# Shaping a nanobody against an Armatimonadota acylphosphatase

Target, an acylphosphatase from an Armatimonadota bacterium: MSSIIYRATIVVIGRVQGVGFRYWTVAEVHALRLPVTGTVRNQADGSVEVVAESADRSAIEQLLARLATGPGLARVDAVHPIYESSVERRYTDFKVSF

Starting binder, a 125-residue nanobody: QVQLVESGGGLVQAGGSLRLSCAASGRTSSIFLMGWFRQAPGKEREFVAAIIWSSGITYYADSVKGRFTISRDNAKNTVYLQMNSLKPEDTAVYYCAALAYTPSGGQPPILKFYWGQGTQVTVSS

The two are predicted to dock like this:
């Protein structure tokens, strides 16, 4: 019996590039010990995209809450999560991508 | 959509305590997270504390951990910030914030911040 894997694709809008957001996100996933795999990257429109996968929906919600508050130099104006369930896991760790 | 009213700010001596309150009204069922930010003169607004509305899980800025406590009363749609061991460095305008889903009419909903007008906290030495 395989676990259900949830995926959230989360777009963070605001002053979020050039402020350490991507590496801070990776550090928060590790510091909170979230069972989340995925990636974080800058997008050409100035937003940050986070893809998060977990069997634990609460872990994705906790990450969403942290992304919304951001690191000290960021200003988050809006967050656009898109959820999928019953996906095949795509990621083995959580890291920055370019 | 969501309206926020803060109260409880004021002047207090260093080492003292204050309790801030923030009542939400409007589309309160759409609230994902509530919290507090602050802005000191000449500084950028900074995160203080947040609580995930459904689960009650809390987060704090490092500068306030162990001194401030965020809590909620879901029945009253109200969040509280208990501020203990206050320091002059805590002097700021404190803003209540709610992160809530907007109605989207068939599009994926987005989470947007809603802000109170702010309440002044002044900590004298």
């Amino acid at each position: 019996m395989s676990s259900i894997i949830y995926r959230a694709t989360i777009v963070v809008i605001g002053r979020v590039q050039g402020v350490g957001f991507r590496y801070w996100t990776v550090a928060e996933v590790h510091a909170l010990r979230l069972p989340v795999t995925g990636t974080v990257r800058n997008q050409a429109d100035g937003s940050v995209e986070v893809v998060a996968e977990s069997a634990d929906r609460s872990a994705i919600e906790q990450l969403l809450a942290r992304l919304a508050t951001g690191p000290g130099l960021a200003r988050v104006d809006a967050v656009h999560p898109i959820y999928e369930s019953s996906v095949e896991r795509r990621y083995t760790d959580f890291k920055v991508s370019f | 959509q969501v309206q926020l009213v803060e109260s409880g700010g004021g002047l207090v001596q260093a080492g003292g305590s204050l309790r801030l309150s923030c009542a939400a009204s409007g589309r309160t069922s759409s609230i994902f997270l509530m919290g507090w930010f602050r802005q000191a003169p000449g500084k950028e607004r900074e995160f203080v504390a947040a609580i995930i509305w459904s689960s009650g899980i809390t987060y704090y800025a490092d500068s306030v951990k162990g001194r401030f406590t965020i809590s909620r009363d879901n029945a009253k749609n109200t969040v509280y910030l208990q501020m203990n061991s206050l320091k002059p460095e805590d002097t700021a305008v404190y803003y209540c914030a709610a992160l809530a889903y907007t109605p989207s009419g068939g599009q994926p909903p987005i989470l947007k911040f809603y802000w109170g007008q702010g309440t002044q906290v002044t900590v004298s030495s």

The site spanned a target helix, from Glu61 to Thr69, and the neighboring strand around Val76 to Pro81. The nanobody's CDR1 and CDR2 met the helix, while CDR3 lay along the strand. Numbering is sequential along each chain, with no antibody scheme.

All structures and binding effects here were computed, and none was measured in an experiment. Each step altered the working design, meaning the best so far, and was compared with it.

## Step 1: Position 110

Leucine in place of the binder's Ile110 left predicted binding essentially unchanged. Both isomers rested against target His80, suggesting that branching mattered little at this CDR3 position. Binder Pro109 gained a backbone hydrogen bond to His80 without evident benefit, and isoleucine stayed.

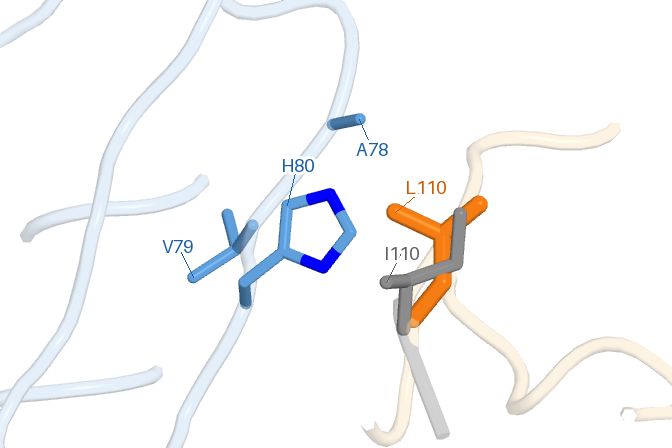
Leucine (orange) in place of Ile110 (gray), with target Ala78, Val79 and His80 in blue. Each close-up shows one of several predicted models, with close polar atoms joined by dashes; only those that persist from model to model count as bonds in the text.

## Step 2: Positions 59 and 113

With isoleucine in place of Tyr59 and glutamate in place of Phe113, predicted affinity fell sharply. The variant could not be placed reliably on the target. In CDR2, the tyrosine had covered target Leu32, Gln62, Ala65 and Arg66; in CDR3, the phenylalanine had met target Ala68 and Val76. Losing either ring could have been responsible.

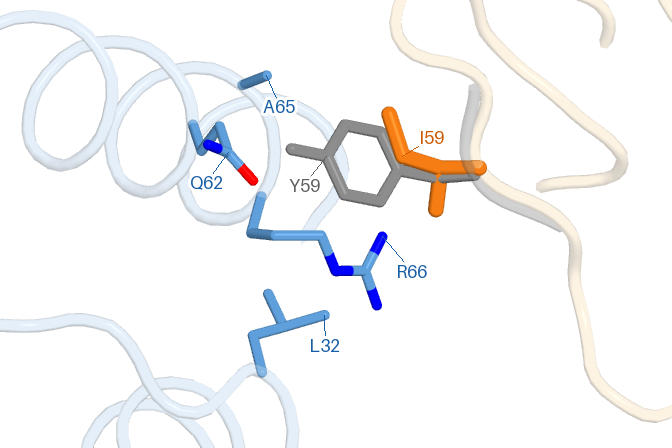
Isoleucine in place of Tyr59, overlaid on the earlier pose, near target Leu32, Gln62, Ala65 and Arg66.

## Step 3: Position 113

Histidine in place of Phe113 was predicted to destabilize the complex greatly. No dependable binding geometry emerged. The smaller, more polar ring presumably gave up nonpolar contact with target Ala68 and Val76 without compensation.

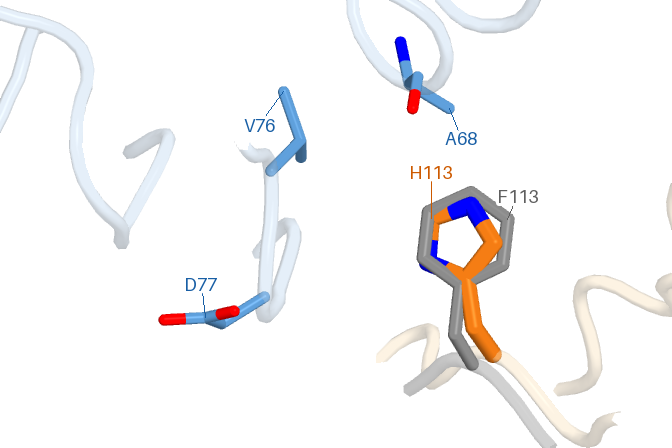
Histidine in place of Phe113, beside target Ala68, Val76 and Asp77.

## Step 4: Positions 32, 57, 109 and 110

Tryptophan in place of both Phe32 and Pro109, asparagine in place of Ile57 and serine in place of Ile110 made a much poorer predicted binder. Its position was uncertain. The CDR1 phenylalanine had sat against target Glu61, Leu64 and Ala65, where tryptophan may have been too bulky. The isoleucines had contacted target Gln62 and His80, so polar replacements there were also suspects.

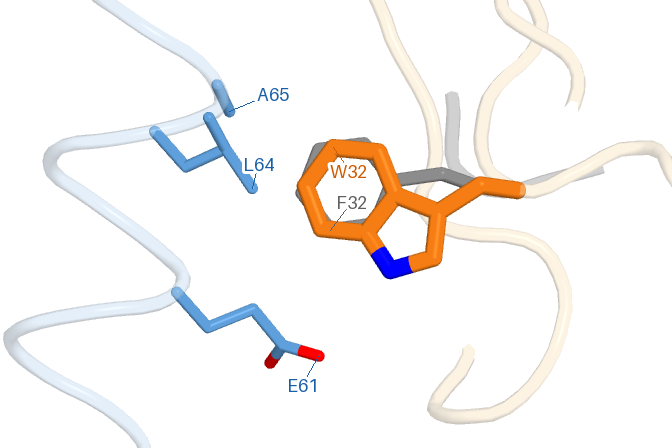
Tryptophan in place of Phe32, beside target Glu61, Leu64 and Ala65.

## Step 5: Positions 33 and 52

Tyrosine in place of Leu33, with threonine in place of Ile52, strongly reduced predicted binding. The tyrosine kept leucine's contact with target Ala65, reached Ala68 and hydrogen-bonded to Thr69. The shorter threonine, however, lost target Gln62 and only grazed Ala65, while binder Tyr59 left target Leu32. The lost packing may have outweighed the gains.

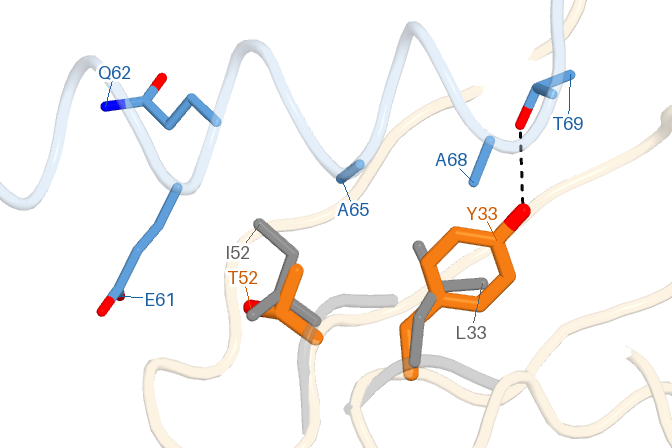
Tyrosine in place of Leu33 and threonine in place of Ile52, near target Gln62, Ala65, Ala68 and Thr69.

## Step 6: Positions 33 and 59

Predicted affinity dropped steeply with phenylalanine in place of Leu33 and aspartate in place of Tyr59. The modelled arrangement was unreliable. A ring may have crowded target Ala65, or the short acid may have left tyrosine's broad footprint uncovered.

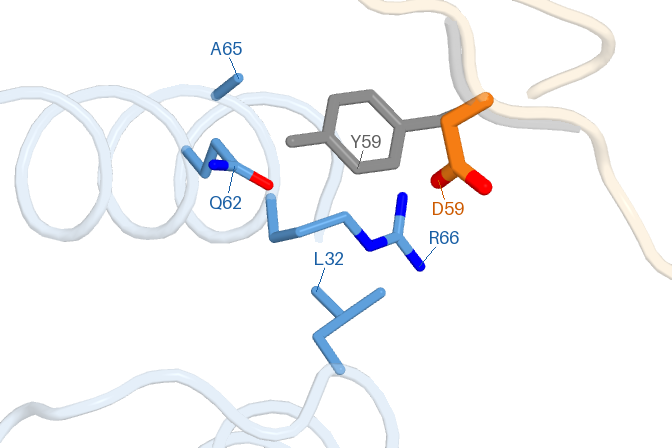
Aspartate in place of Tyr59, overlaid on the earlier pose, near target Leu32, Gln62, Ala65 and Arg66.

## Step 7: Position 113

Arginine in place of Phe113 improved predicted binding. Where the ring had leaned on target Ala68 and Val76, arginine hydrogen-bonded to the backbone of Ala68, and its own backbone paired with target Asp77. Binder Tyr59 also gained a hydrogen bond to target Gln62. Arginine's long reach and hydrogen-bond donors plausibly suited backbone oxygens that histidine served poorly. This became the working design.

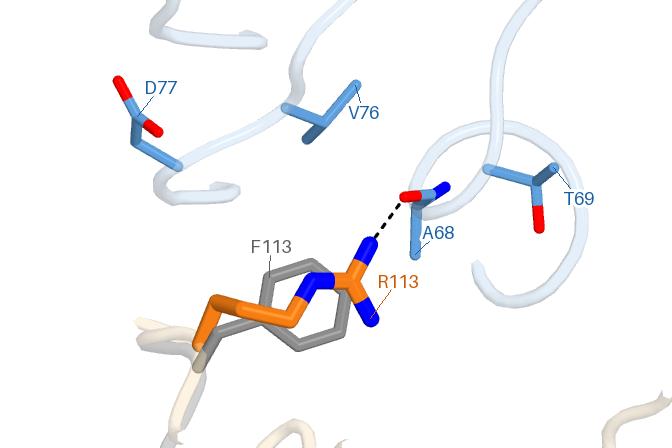
Arginine in place of Phe113, beside target Ala68, Thr69, Val76 and Asp77.

## Step 8: Positions 33, 54, 59 and 110

Alanine in place of Leu33, methionine in place of Ser54, glutamate in place of Tyr59 and phenylalanine in place of Ile110 greatly lowered predicted affinity. Alanine and methionine made no lasting contact, and glutamate retained only target Arg66. Binder Ile52 lost target Ala65, and framework Glu44 lost its salt bridge to target Arg15. Gains elsewhere, including the new phenylalanine reaching target Ala78, apparently could not offset the thinner coverage of the helix.

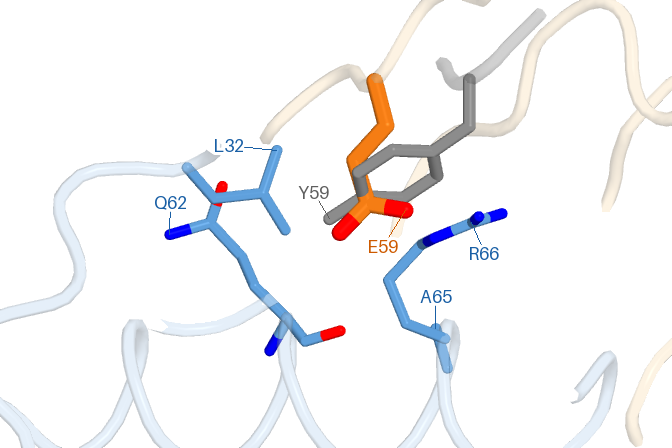
Glutamate in place of Tyr59, near target Leu32, Gln62, Ala65 and Arg66.

## Step 9: Position 32

Tyrosine in place of Phe32 gave a far poorer predicted binder. One added hydroxyl left the docking in doubt. The fit against target Glu61, Leu64 and Ala65 perhaps offered neither room nor a partner for that group.

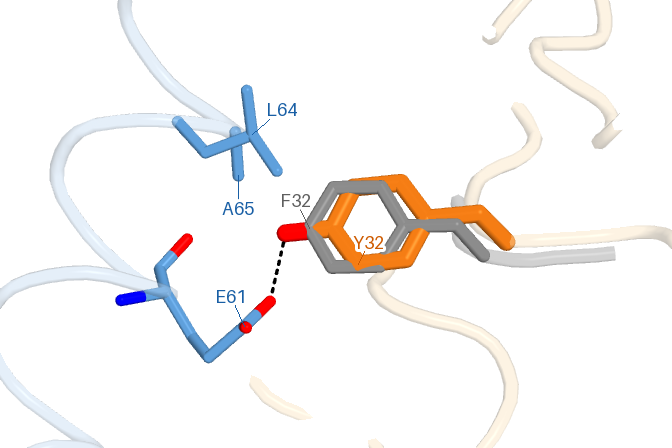
Tyrosine in place of Phe32, beside target Glu61, Leu64 and Ala65.

## Step 10: Positions 59 and 110

Lysine in place of Tyr59 and arginine in place of Ile110 were predicted to destabilize the complex severely. No trustworthy placement was found. Lysine would have brought positive charge near target Arg66 while removing a ring, though arginine beside target His80 could also have contributed.

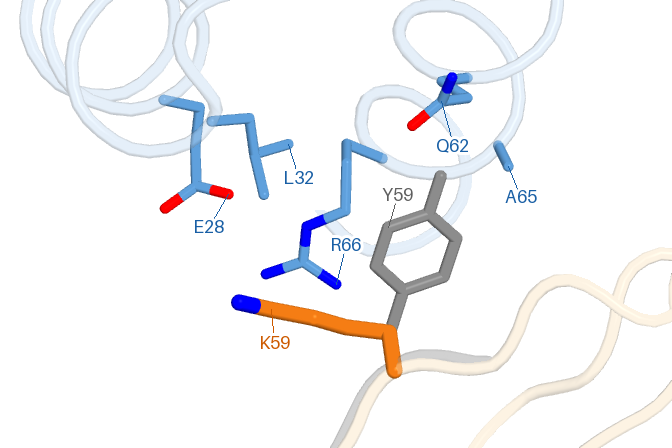
Lysine in place of Tyr59, overlaid on the earlier pose, near target Glu28, Leu32, Gln62 and Arg66.

## Step 11: Positions 59 and 111

Predicted affinity rose with phenylalanine in place of Tyr59 and methionine in place of Leu111. Phenylalanine gave up the hydrogen bond to target Gln62 but lay against Gln62, Ala65 and Arg66, suggesting that the hydroxyl was dispensable. Methionine preserved leucine's contacts with target Leu64, Val79 and Pro81, including the backbone bond to Val79. Neither replacement could be credited alone, and both entered the working design.

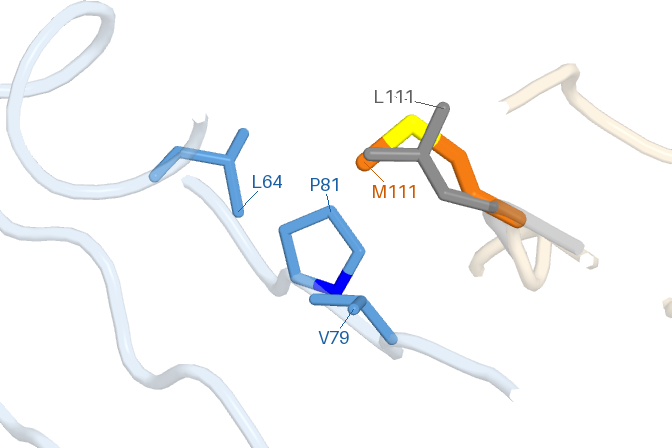
Methionine in place of Leu111, beside target Leu64, Val79 and Pro81.

## Step 12: Positions 32, 59, 101 and 108

Valine in place of Phe32, glutamate in place of Phe59, leucine in place of Tyr101 and serine in place of Pro108 cut predicted binding drastically. The complex was poorly defined. Two rings facing the helix were gone, as was the proline that had touched target His80 and Ile82. The tyrosine had only brushed the target.

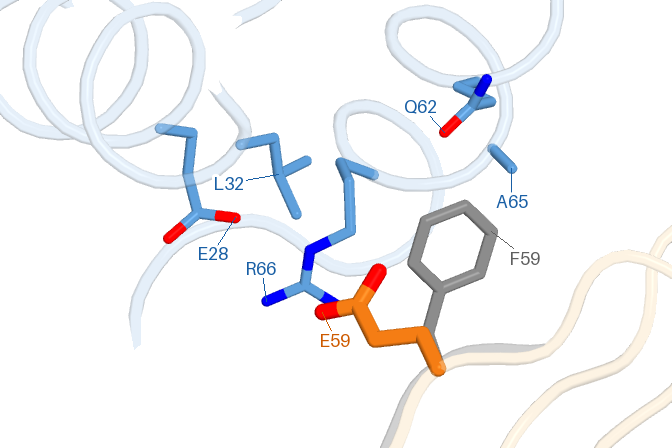
Glutamate in place of Phe59, overlaid on the earlier pose, near target Leu32, Gln62, Ala65 and Arg66.

## Step 13: Positions 57, 108, 110 and 111

Serine in place of Ile57, threonine in place of Pro108, and leucine in place of both Ile110 and Met111 reduced predicted binding. The CDR3 contacts largely survived, and binder Leu110 added target Ala78. Serine no longer reached target Gln62, a possible cause, although the return to leucine at 111 may also have mattered.

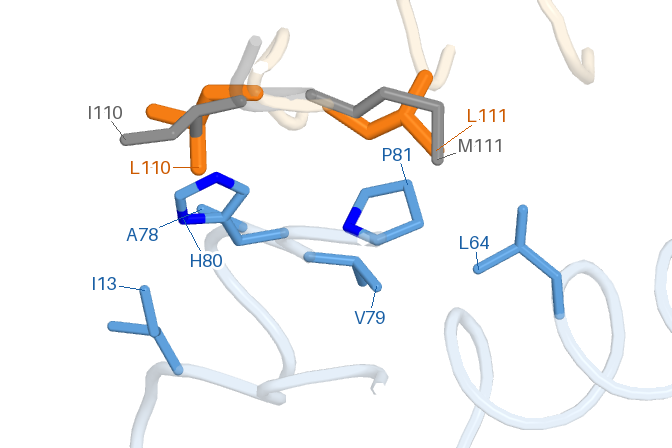
Leucine in place of Met111 and Ile110, near target Leu64, Ala78, Val79, His80 and Pro81.

## Step 14: Position 112

Arginine in place of Lys112 made no appreciable difference to predicted affinity. Both basic side chains merely skimmed target Asp77 and Ala78, consistent with a peripheral role. Binder Pro108 lost contact with target Ile82, and lysine was retained.

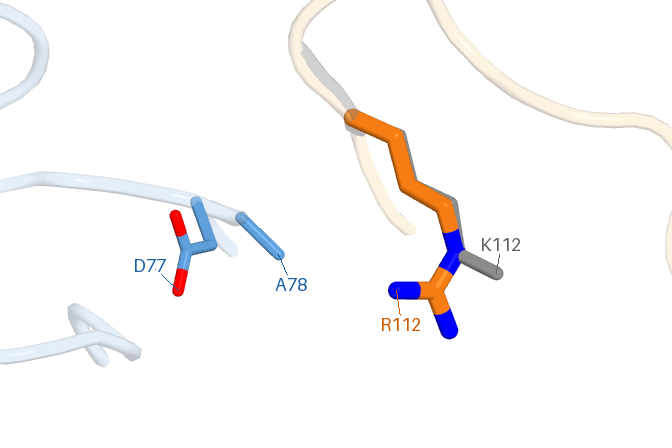
Arginine in place of Lys112, beside target Asp77 and Ala78.

## Step 15: Positions 32, 109, 110 and 113

Glycine in place of Phe32, asparagine in place of Pro109, glutamate in place of Ile110 and tyrosine in place of Arg113 produced a much poorer predicted binder. Tyrosine kept hydrogen bonds to the target backbone at Ala68 and Asp77, and asparagine met target Pro81. But glycine lost the helix, glutamate hardly reached target His80, and binder Met111 separated from target Leu64 and Pro81. Backbone bonds apparently could not make up for lost packing.

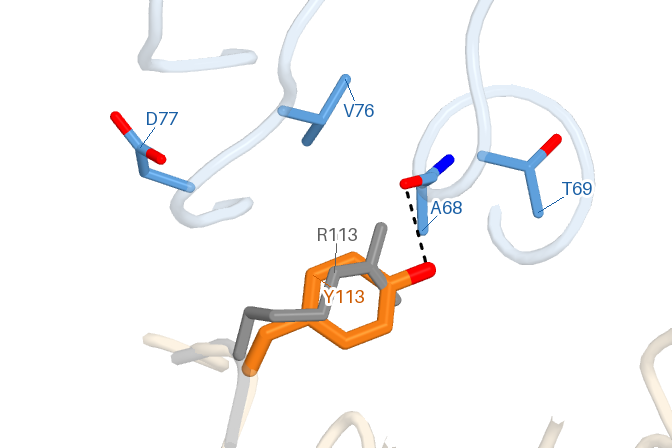
Tyrosine in place of Arg113, beside target Ala68, Thr69, Val76 and Asp77.

## Step 16: Position 59

Glutamate in place of Phe59 sent predicted affinity far lower. No convincing complex was modelled, despite the chance to pair with target Arg66. This isolated replacement suggested that covering target Gln62, Ala65 and Arg66 with a ring mattered more than complementary charge.

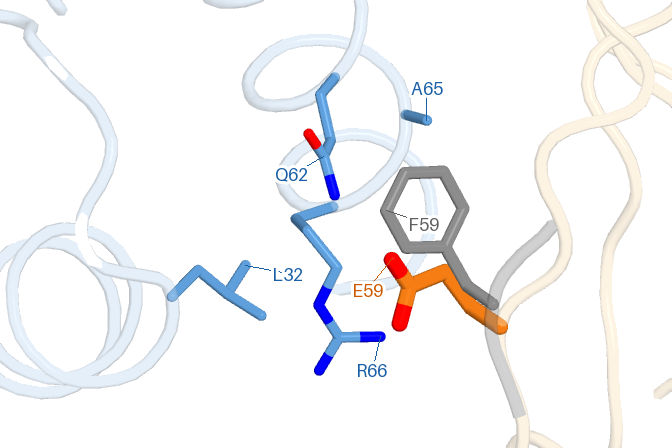
Glutamate in place of Phe59, near target Leu32, Gln62, Ala65 and Arg66.

## Step 17: Positions 32 and 57

With glutamate in place of Phe32 and leucine in place of Ile57, predicted binding was heavily reduced. The binder's orientation was unresolved. Putting an acid against nonpolar target Leu64 and Ala65, near Glu61, seemed a likelier cause than swapping isomers beside target Gln62.

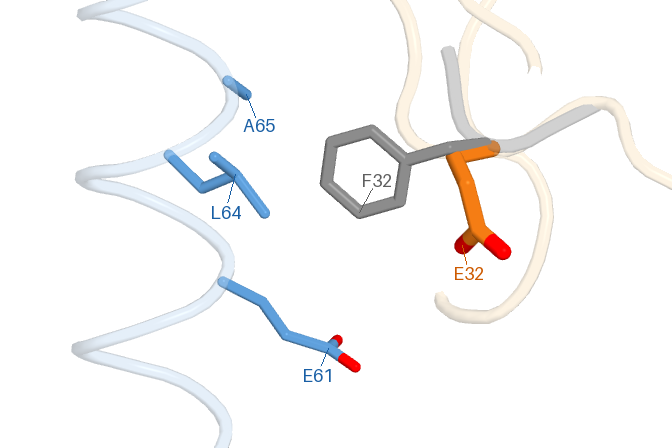
Glutamate in place of Phe32, overlaid on the earlier pose, near target Glu61, Leu64 and Ala65.

## Step 18: Positions 32, 99, 112 and 113

Methionine in place of Phe32, histidine in place of both Leu99 and Arg113, and arginine in place of Lys112 were predicted to destabilize the complex greatly. New contacts could not be read reliably. The leucine had touched target Val79, and the original arginine had bonded to the target backbone at Ala68 and Val76. Histidine at 113 had already fared badly alone, but blame could not be apportioned.

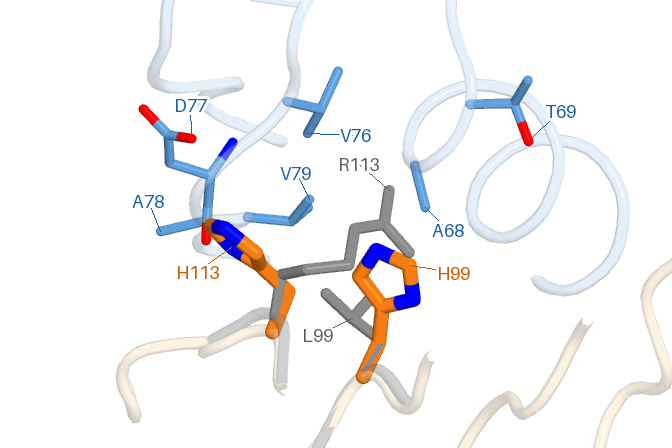
Histidine in place of Arg113 and Leu99, overlaid on the earlier pose, near target Ala68, Val76, Asp77 and Val79.

## Step 19: Positions 29, 57, 99 and 109

Phenylalanine in place of Ser29, Ile57 and Leu99, with glycine in place of Pro109, yielded a better predicted binder. Binder Phe99 traded target Val79 for Ala68, Val76 and Ala78, plausibly filling nonpolar space between helix and strand. Binder Phe57 kept target Gln62, while position 29 stayed clear of the target and 109 remained marginal. New hydrogen bonds joined binder Ser54 to target Glu61 and binder Gln107 to the backbone of target Tyr83. No replacement was isolated, and all four were kept.

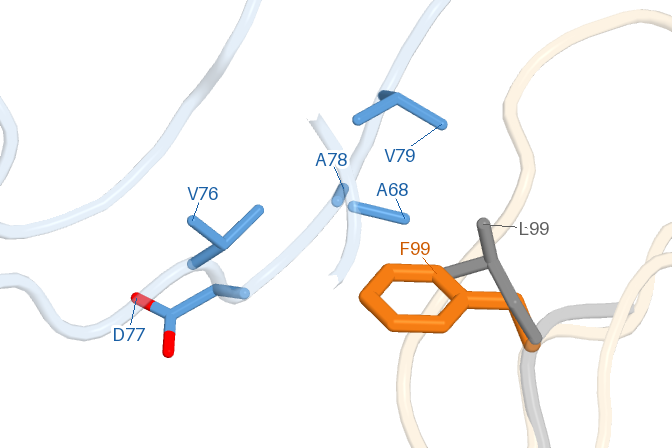
Phenylalanine in place of Leu99, beside target Ala68, Val76, Ala78 and Val79.

## The resulting design

The best design overall combined the replacements from steps 7, 11 and 19. It was a far better predicted binder than the start, with a confidently modelled interface.

Final sequence: QVQLVESGGGLVQAGGSLRLSCAASGRTFSIFLMGWFRQAPGKEREFVAAIIWSSGFTFYADSVKGRFTISRDNAKNTVYLQMNSLKPEDTAVYYCAAFAYTPSGGQPGIMKRYWGQGTQVTVSS

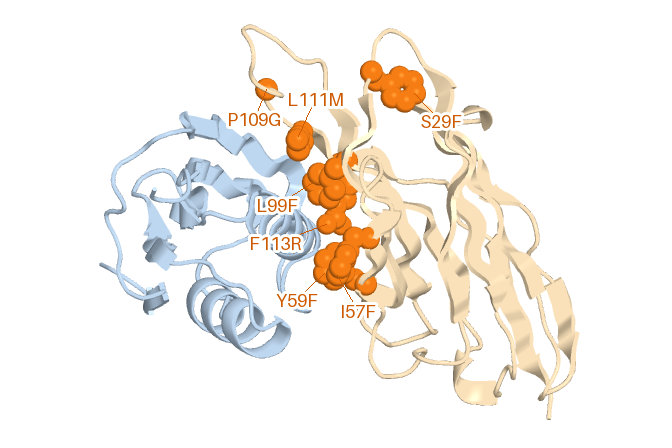
The final complex, with the target pale blue, the binder pale orange and side chains differing from the start as orange spheres.

## What the predictions favored

On the target helix, the predictions favored nonpolar coverage: binder Phe32 over target Leu64 and Ala65, and an aromatic ring at binder position 59 over target Gln62, Ala65 and Arg66. Binder Leu33, Ile52 and Phe57 surrounded these, with framework Phe37 and Phe47 against target Thr69.

Along the strand, they favored arginine at binder position 113, bonding to the target backbone, and a nonpolar residue at 111 against target Leu64, Val79 and Pro81. Binder Phe99 bridged helix and strand, though it and Met111 were supported only in combinations. Position 110 tolerated leucine, and 112 arginine.

The clearest things to avoid were tyrosine at binder position 32, glutamate at 59 and histidine at 113, each predicted to be very costly alone. Combined replacements also argued, less directly, against any other departure from Phe32 and against small or charged side chains where the binder covered the helix.